The binder covers a patch made mostly of helices, where greasy side chains lie between charged ones, with a short loop at one edge. The patch belongs to an Hpt domain-containing protein from Pseudoalteromonas; Hpt domains pass phosphoryl groups along bacterial signalling chains. The binder is a nanobody, a single antibody domain that reaches its target mainly through three loops, CDR1, CDR2 and CDR3.

Target sequence: MPNSDHMPITYNNKVMLELIGEDYEKIQQFQSEFLHQANVYFRKLVETYNQEQFDIVKQHAHFLKTSAKAIGAERTAYFLATIEKYASNKDKPALKQLLLKLKIELTVLAEELNS

Starting binder sequence: QVQLVESGGGLVQAGGSLRLSCTASGRTSDILAMAWFRQAPGKERDRVSAIPLGIDPTWYHDSVKGRFTISRDNAKNTVYLQMNSLKPEDTAVYYCAAQSSTGRSSSTRFAYWGQGTQVTVSS

Predicted starting complex, target first:
């Protein structure tokens, strides 16, 4: 598992501010869409993990990682990149641990974005 | 290293349409989003539209909302700006830009820019 010295921050607000400026209503719309997408893809990741479809686990993680980076969800993106790596190696025990960490991070992210 | 090449600019009458294209090449994996900017003579460069990668919503400056549409063709690494109902105040050099992550959280600026394409709208 990653250590705290290497862990990215949960949310980098500079990403959306640089992209669209201080359009806070639209930033909130992007954040809400990402949280919805993340819930959908988290369920897909768990399902395909349970089915041991590791190539598909990798594809889902890659897709959600792209979205996470685009809105500034850097720790979420970090966990998804790590999931891609262990899916390539078909390391099911490591993937289980990473999915648990990802679920916790998505909850932390949702709380930070709604505060 | 990413290179951006714009095309599609030109001279058009008010009320007309143009479609701008921006093709990205090189190491595109670090791109977070693509955007269009414009700069009229003697004015500051302004954001026009933006498309974050992998997420459905797009963004438009209020001055172009309803008239311009941004879209992406992932297979071609190309972003488009469809410009309809053009007005003389849309006259500017239009730039394609890419927002990139450089591995540090403070470095999420637009790191890559095209050369620009001129759009001139006559009344």

Numbering simply runs along each chain as shown, not by an antibody scheme. Treat every structure and every binding outcome here as a computed prediction, not a measurement.

On the target, Leu19, Ile20, Phe30 and Phe34 offer greasy surface, Glu18 and Glu33 bring negative charge, and Lys26 and Lys69 bring positive charge. In the starting binder, CDR2 covers the area around Phe30, CDR3 lies near Val15 and Leu19, and CDR1 reaches Lys69. This binder is the first template; each trial swaps one or two residues in the current template, and a swap is carried forward only when the prediction improves.

## Trial 1: Trp55 with Arg108

This trial puts tryptophan in place of Ile55 in CDR2 and arginine in place of Thr108 in CDR3. Carrying both, the binder is predicted to be severely impaired in binding relative to the template, which stays as it was.

Ile55 sits against the target's Phe30, Glu33 and Phe34. Trp55 keeps those neighbours and adds Ile71. Arg108 still touches Val15, gains a backbone hydrogen bond to Glu18 and forms a salt bridge with Glu74. Meanwhile the binder's Gly54 loses its backbone hydrogen bond to Gln37. The bulk of tryptophan may disturb the loop around it, but the two swaps came together, so neither can be blamed alone. New contacts do not guarantee a better prediction.

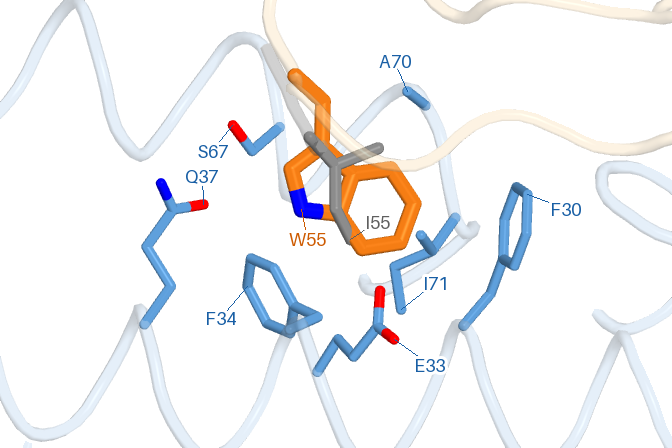
Ile55 to Trp near the target's Phe30, Glu33, Phe34 and Ile71, with the old side chain in gray, the new one in orange and target residues in blue. In every panel, a dashed line is a polar contact in that particular model; the description keeps to bonds found in a majority of the models.

## Trial 2: Ile32

Here isoleucine takes the place of Leu32 in CDR1. So, the Ile32 variant versus the template: the two are predicted to bind about the same, and the template is kept.

Leu32 lies against the target's Lys69; Ile32 does too, and also touches Ala70. Elsewhere the binder's Ser101 gains a hydrogen bond to Lys69, and Thr108 meets Lys14. Leucine and isoleucine are similar in size and equally greasy, which probably explains why so little changes.

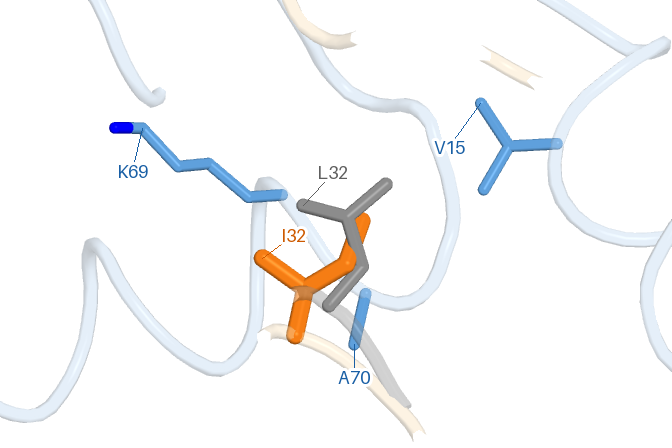
Leu32 to Ile beside the target's Lys69 and Ala70.

## Trial 3: Asp32

It is aspartate in place of Leu32 that is being evaluated, and the resulting binder is predicted to be a tighter binder of the target than the template. Asp32 is carried forward.

Asp32 touches the same two target residues as the isoleucine of the previous trial, Lys69 and Ala70, so the difference is one of character rather than reach. A negative charge beside a positively charged lysine is a plausible reason for the gain, since the greasy isoleucine brought none. Other contacts shift as well: the binder's Gln99 gains a hydrogen bond to Glu18, and Arg109 now lies against Val15, where Thr108 no longer does.

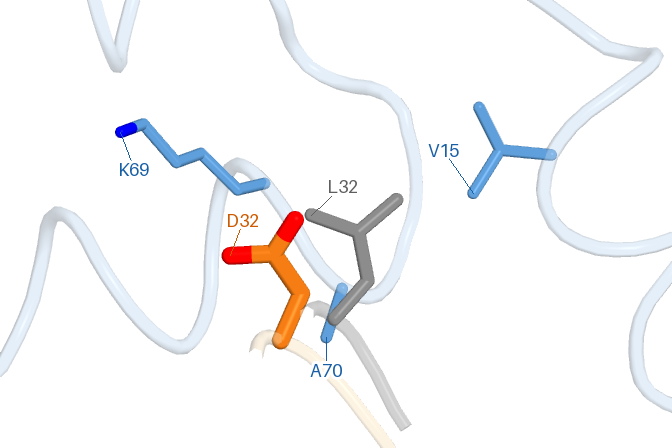
Leu32 to Asp beside the target's Lys69 and Ala70.

## Trial 4: Asn54

The next swap is asparagine in place of Gly54 in CDR2. Carrying it, the binder is probably stronger than the template, according to the prediction, and Asn54 joins Asp32 in the new template.

Gly54 has no side chain and holds the target through its backbone alone, with hydrogen bonds to Gln37 and Ser67. Asn54 keeps both. Its side chain adds a hydrogen bond to the backbone of Phe63 and touches Phe63 and Thr66. The likely benefit is a small polar side chain that adds contacts without costing the existing ones.

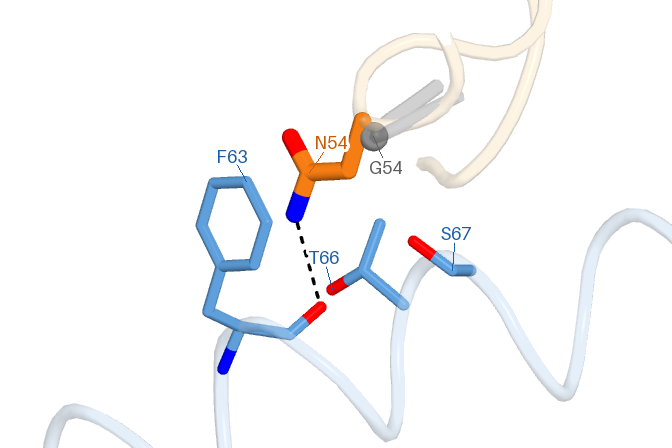
Gly54 to Asn near the target's Phe63, Thr66 and Ser67.

## Trial 5: Asn58 with Tyr110

Two swaps arrive together: asparagine in place of Thr58 in CDR2 and tyrosine in place of Phe110 in CDR3. Carrying them, the binder is predicted to be impaired in binding relative to the template, which is retained.

Thr58 makes a backbone hydrogen bond to the target's Lys26; Asn58 loses it and only grazes Lys26 and Phe30. Tyr110 stays against Glu18 and Leu19, as Phe110 did, and its side chain gains a hydrogen bond to the backbone of Leu19. The binder's Gln99 loses its bond to Glu18. The loss at Lys26 may outweigh the gain at Leu19, though the pair does not separate the two effects.

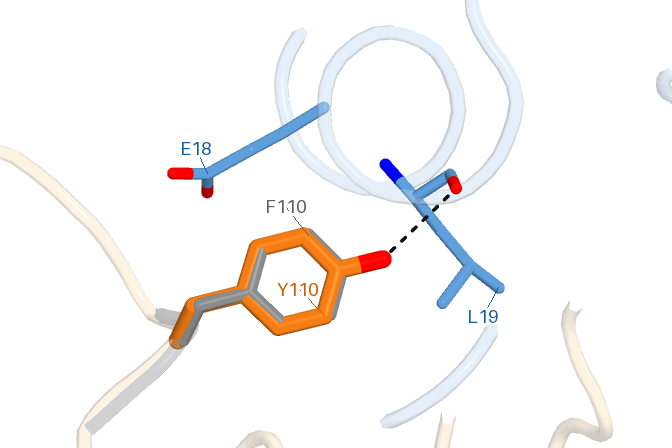
Phe110 to Tyr beside the target's Glu18 and Leu19.

## Trial 6: Ile108

Isoleucine now replaces Thr108 in CDR3. So, the Ile108 variant versus the template: the variant is predicted to bind more weakly, and the template does not change.

In the current template Thr108 makes a hydrogen bond to the target's Glu18. Ile108 cannot, and rests against Val15 instead. Gln99 also loses its hydrogen bond to Glu18, and Asp32 its contact with Thr66. A greasy side chain trades polar bonding for greasy contact, and beside a charged glutamate that looks like a poor exchange.

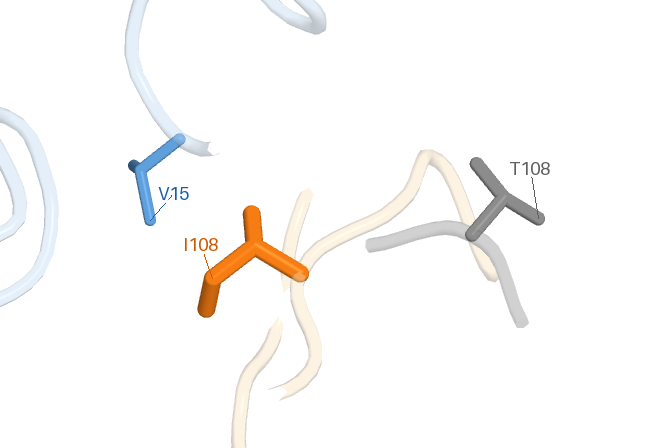
Thr108 to Ile near the target's Val15, with the old binder laid onto the new pose.

## Trial 7: Leu52

It is leucine in place of Pro52, in CDR2, that is being evaluated, and the resulting binder is predicted to be about as tight a binder of the target as the template. The swap is not carried forward.

Pro52 lies against the target's Phe30. Leu52 keeps that contact and adds Leu19 and Ala70, while the binder's Ile55 and Trp59 gain greasy contacts of their own. The contacts alone would suggest a gain, and they do not explain why none is predicted.

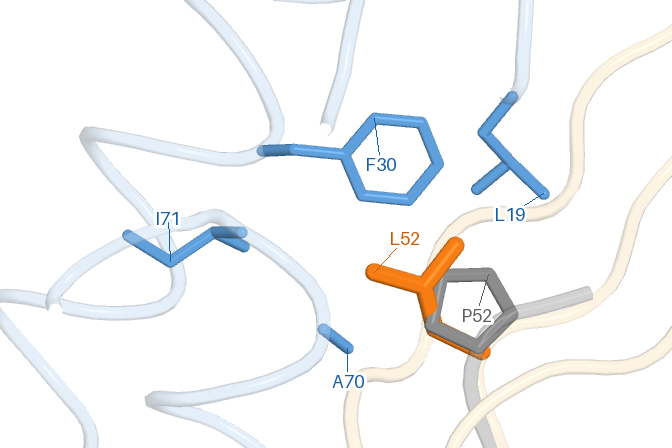
Pro52 to Leu near the target's Leu19, Phe30 and Ala70.

## Trial 8: Pro99 with Arg108

This trial pairs proline in place of Gln99 with arginine in place of Thr108, both in CDR3. Carrying the pair, the binder is probably weaker than the template, by prediction, and the template stands.

Gln99 has a hydrogen bond to the target's Glu18 and rests on Leu19; Pro99 keeps no steady contact with the target. Arg108 touches Val15 and bonds to Glu18 through its backbone, where Thr108 used its side chain. Ser101 also loses its hydrogen bond to Lys69. Proline's side chain cannot hydrogen bond, which fits the loss at position 99, but the share of each swap remains unknown.

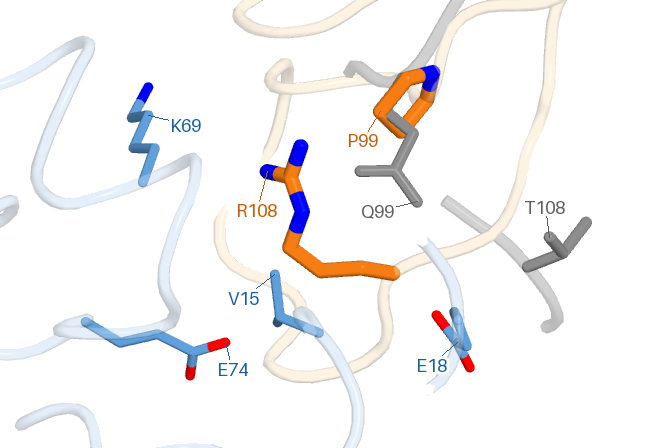
Gln99 to Pro and Thr108 to Arg near the target's Val15, Glu18 and Lys69, with the old binder laid onto the new pose.

## Trial 9: Phe101

Phenylalanine stands in for Ser101 in CDR3. Carrying Phe101, the binder is predicted to be impaired in binding relative to the template, which is kept.

The side chain of Ser101 makes a hydrogen bond to the target's Lys69. Phe101 lies against that lysine and bonds to it through its backbone only. Nearby, Asp32 loses its contacts with Thr66 and Ala70, and Gln99 its bond to Glu18. The large aromatic ring may crowd a spot that suited a small polar residue.

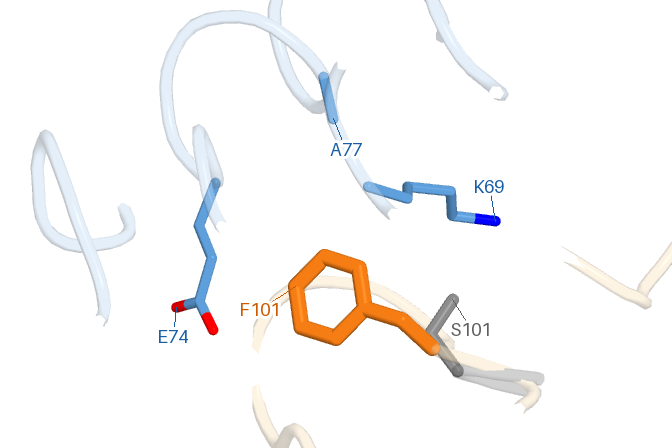
Ser101 to Phe near the target's Lys69, Glu74 and Ala77.

## Trial 10: Tyr29 with Lys109

Tyrosine replaces Ser29 in CDR1, and lysine replaces Arg109 in CDR3. So, the double variant versus the template: it is predicted to bind more weakly, and the template is unchanged.

Ser29 merely brushes the target's His62, whereas Tyr29 rests on it and forms hydrogen bonds to His62 and Glu84. Arg109 touches Val15 and makes a backbone hydrogen bond to Glu18; Lys109 gives up both and only skims Glu18. Gln99 and Thr108 lose their bonds to Glu18 too. Lysine keeps arginine's positive charge, so charge alone does not seem to secure this position, though the pairing leaves that uncertain.

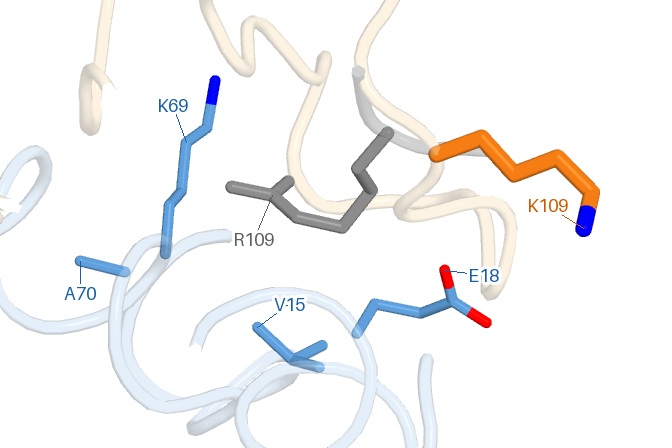
Arg109 to Lys near the target's Val15, Glu18, Lys69 and Ala70.

## Trial 11: Tyr109

It is tyrosine in place of Arg109 that is being evaluated, and the resulting binder is predicted to be a looser binder of the target than the template. Arg109 therefore remains.

Tyr109 rests against the target's Glu18 but loses the contact with Val15 and the backbone hydrogen bond to Glu18. The binder's Gln99 also gives up both Glu18 and Leu19. Tyrosine lacks arginine's positive charge, which may matter beside a glutamate; this time the swap stands alone, so the predicted loss belongs to it.

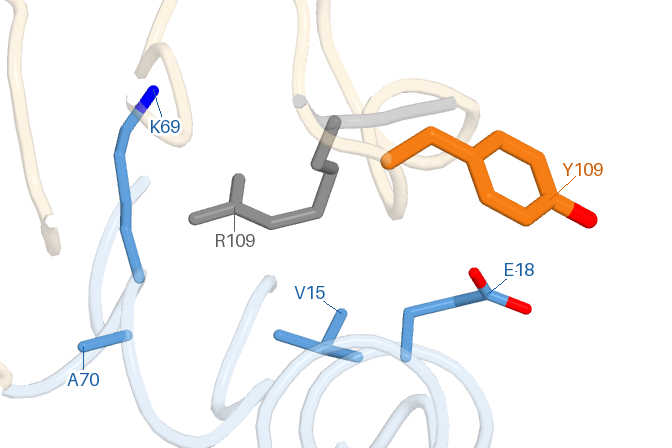
Arg109 to Tyr near the target's Val15, Glu18, Lys69 and Ala70.

## Trial 12: Leu55 with Ile57

Two neighbouring CDR2 swaps come next: leucine in place of Ile55 and isoleucine in place of Pro57. Carrying both, the binder is probably stronger than the template, by prediction, and both are carried forward.

In the current template Ile55 rests on the target's Ser67. Leu55 keeps that contact and adds Glu33 and Phe34. Pro57 touches Gln29, Phe30 and Glu33; Ile57 holds all three and reaches Lys26. The binder's Trp59 also gains contact with Phe30. Wider greasy coverage is a reasonable explanation, but the credit belongs to the pair.

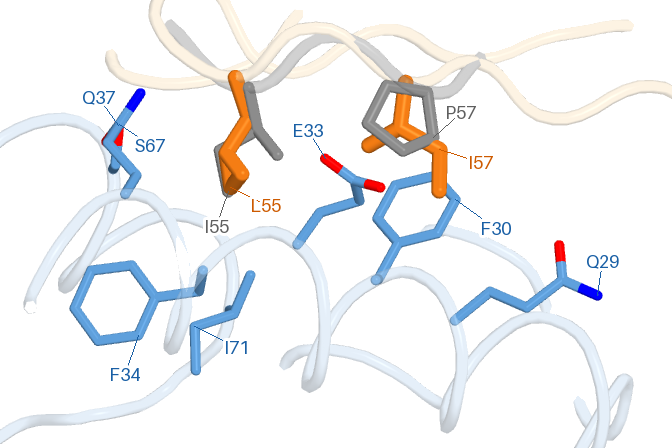
Ile55 to Leu and Pro57 to Ile near the target's Gln29, Phe30, Glu33, Phe34 and Ser67.

## Trial 13: Leu31

Leucine takes the place of Ile31 in CDR1. Carrying Leu31, the binder is predicted to be essentially unchanged in binding relative to the template, which stays.

Either residue does no more than graze the target's Thr66, so a swap between two similar greasy side chains has little to act on. Gln99 loses its contacts with Glu18 and Leu19, yet no penalty is predicted. Losing those contacts therefore need not be decisive, even though it accompanies several weaker variants.

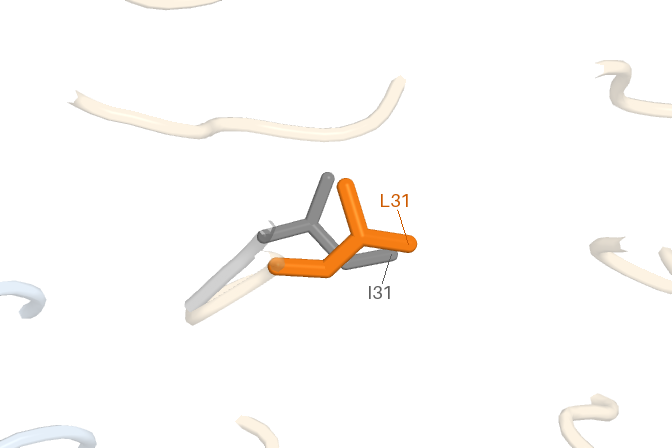
Ile31 to Leu, with no target residue close enough to be drawn.

## Trial 14: Arg33 with Ile108

This trial combines arginine in place of Ala33 in CDR1 with isoleucine in place of Thr108. So, the double variant versus the template: it is predicted to bind more weakly, and the template is kept.

Ala33 sits against the target's Leu19. Arg33 does as well, and its side chain adds a hydrogen bond to the backbone of Lys69. Ile108 touches Lys14 and Glu18 but loses threonine's hydrogen bond to Glu18. Asn54 loses its backbone bond to Ser67, and Gln99 its contacts. Ile108 was also predicted to be weaker on its own, so it may account for much of this; the effect of Arg33 is not isolated.

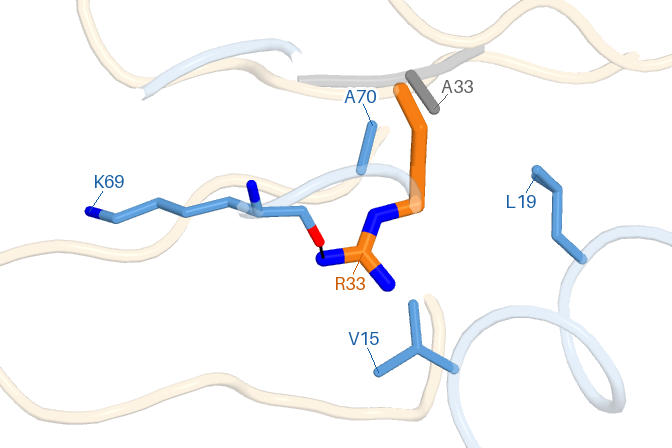
Ala33 to Arg near the target's Val15, Leu19, Lys69 and Ala70.

## Trial 15: Asn56 with Val57

Asparagine replaces Asp56 and valine replaces Ile57, both in CDR2. It is this pair that is being evaluated, and the resulting binder is predicted to be about as tight a binder of the target as the template, which remains.

Asp56 just skims the target's Glu33, and Asn56 makes no lasting contact. Val57 still covers Phe30 and Glu33 but no longer reaches Lys26 or Gln29. Valine is a slightly smaller greasy residue, so the core of the contact probably survives the trim.

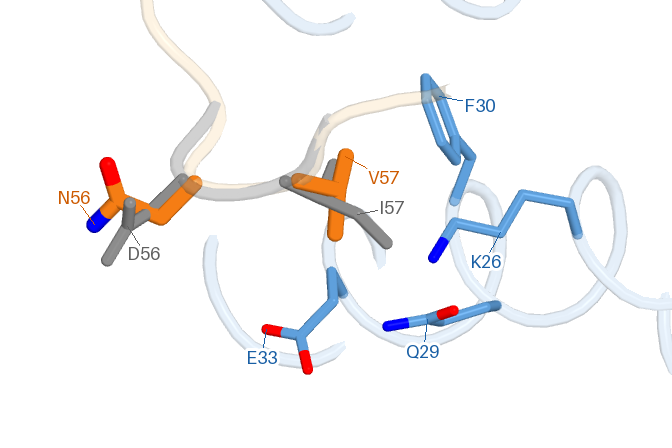
Ile57 to Val and Asp56 to Asn near the target's Lys26, Gln29, Phe30 and Glu33.

## Trial 16: Gly55

Glycine takes the place of Leu55 in CDR2. Carrying Gly55, the binder is probably a far weaker one than the template, by prediction, and Leu55 stays.

Leu55 lies against the target's Glu33, Phe34 and Ser67. Gly55 only grazes Glu33 and Gln37. With no side chain, glycine leaves the greasy surface uncovered, the likeliest reason for so large a predicted loss from a single swap.

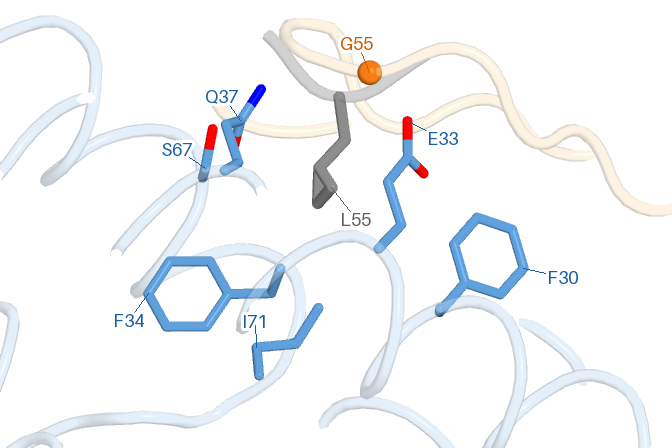
Leu55 to Gly near the target's Glu33, Phe34, Gln37 and Ser67.

## Trial 17: Asp29 with Ser30

The swaps are aspartate in place of Ser29 and serine in place of Asp30, both in CDR1. Carrying them, the binder is predicted to be about unchanged in binding relative to the template, which is not replaced.

Neither original residue has a steady contact with the target. Asp29 just reaches His62, and Ser30 touches nothing. Changes at the rim, away from the main contacts, plausibly matter little.

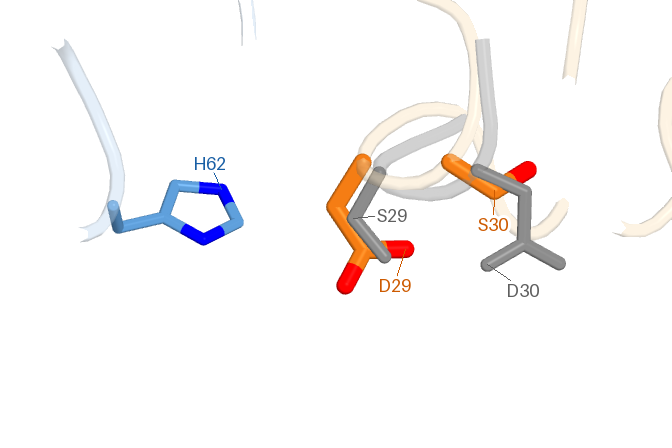
Ser29 to Asp and Asp30 to Ser near the target's His62.

## The final design

The best design overall is the template set in trial 12, carrying Asp32, Asn54, Leu55 and Ile57. It is predicted to bind far better than the starting binder, and its modelled interface is a confident one.

Final binder sequence: QVQLVESGGGLVQAGGSLRLSCTASGRTSDIDAMAWFRQAPGKERDRVSAIPLNLDITWYHDSVKGRFTISRDNAKNTVYLQMNSLKPEDTAVYYCAAQSSTGRSSSTRFAYWGQGTQVTVSS

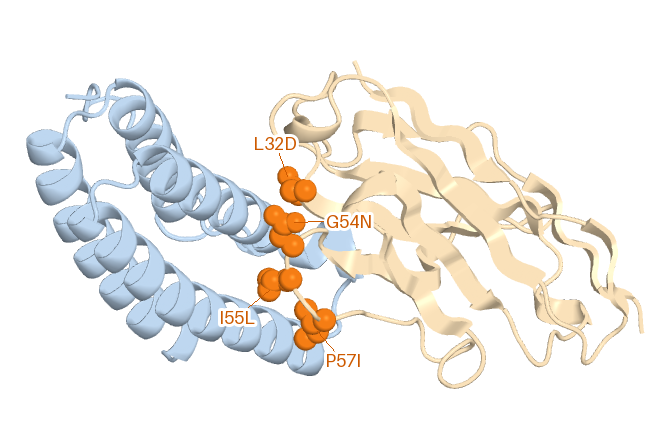
The whole final complex, with the target in pale blue, the binder in pale orange, and the side chains that differ from the start as orange spheres.

## What this target wants from a binder

The predictions favor a greasy, mid-sized side chain at position 55, over the target's Phe34 and Ser67. Leucine serves there, glycine is strongly disfavored, and tryptophan is doubtful, having been tried only alongside Arg108. Position 57 suits a greasy residue over Phe30 and Glu33; isoleucine came in with Leu55, and valine, tried with Asn56, appears to do about as well.

At position 32, beside Lys69, an acidic residue is favored over a greasy one. At position 54, asparagine is favored over glycine, adding side-chain contacts at Phe63 and Thr66 while its backbone holds Gln37 and Ser67.

In CDR3, the predictions favor keeping what is polar. Thr108 looks better than isoleucine near Glu18, and arginine did poorly there in both pairs. Arg109 is favored over tyrosine and perhaps over lysine, and small Ser101 over phenylalanine at Lys69. Gln99 is probably worth keeping over proline, though that swap was never tried alone.

Avoid stripping side chains from the greasy centre, placing greasy bulk where a small polar residue meets a charge, and counting new contacts as proof of improvement. Positions 29, 30 and 31, at the edge, offer little predicted return.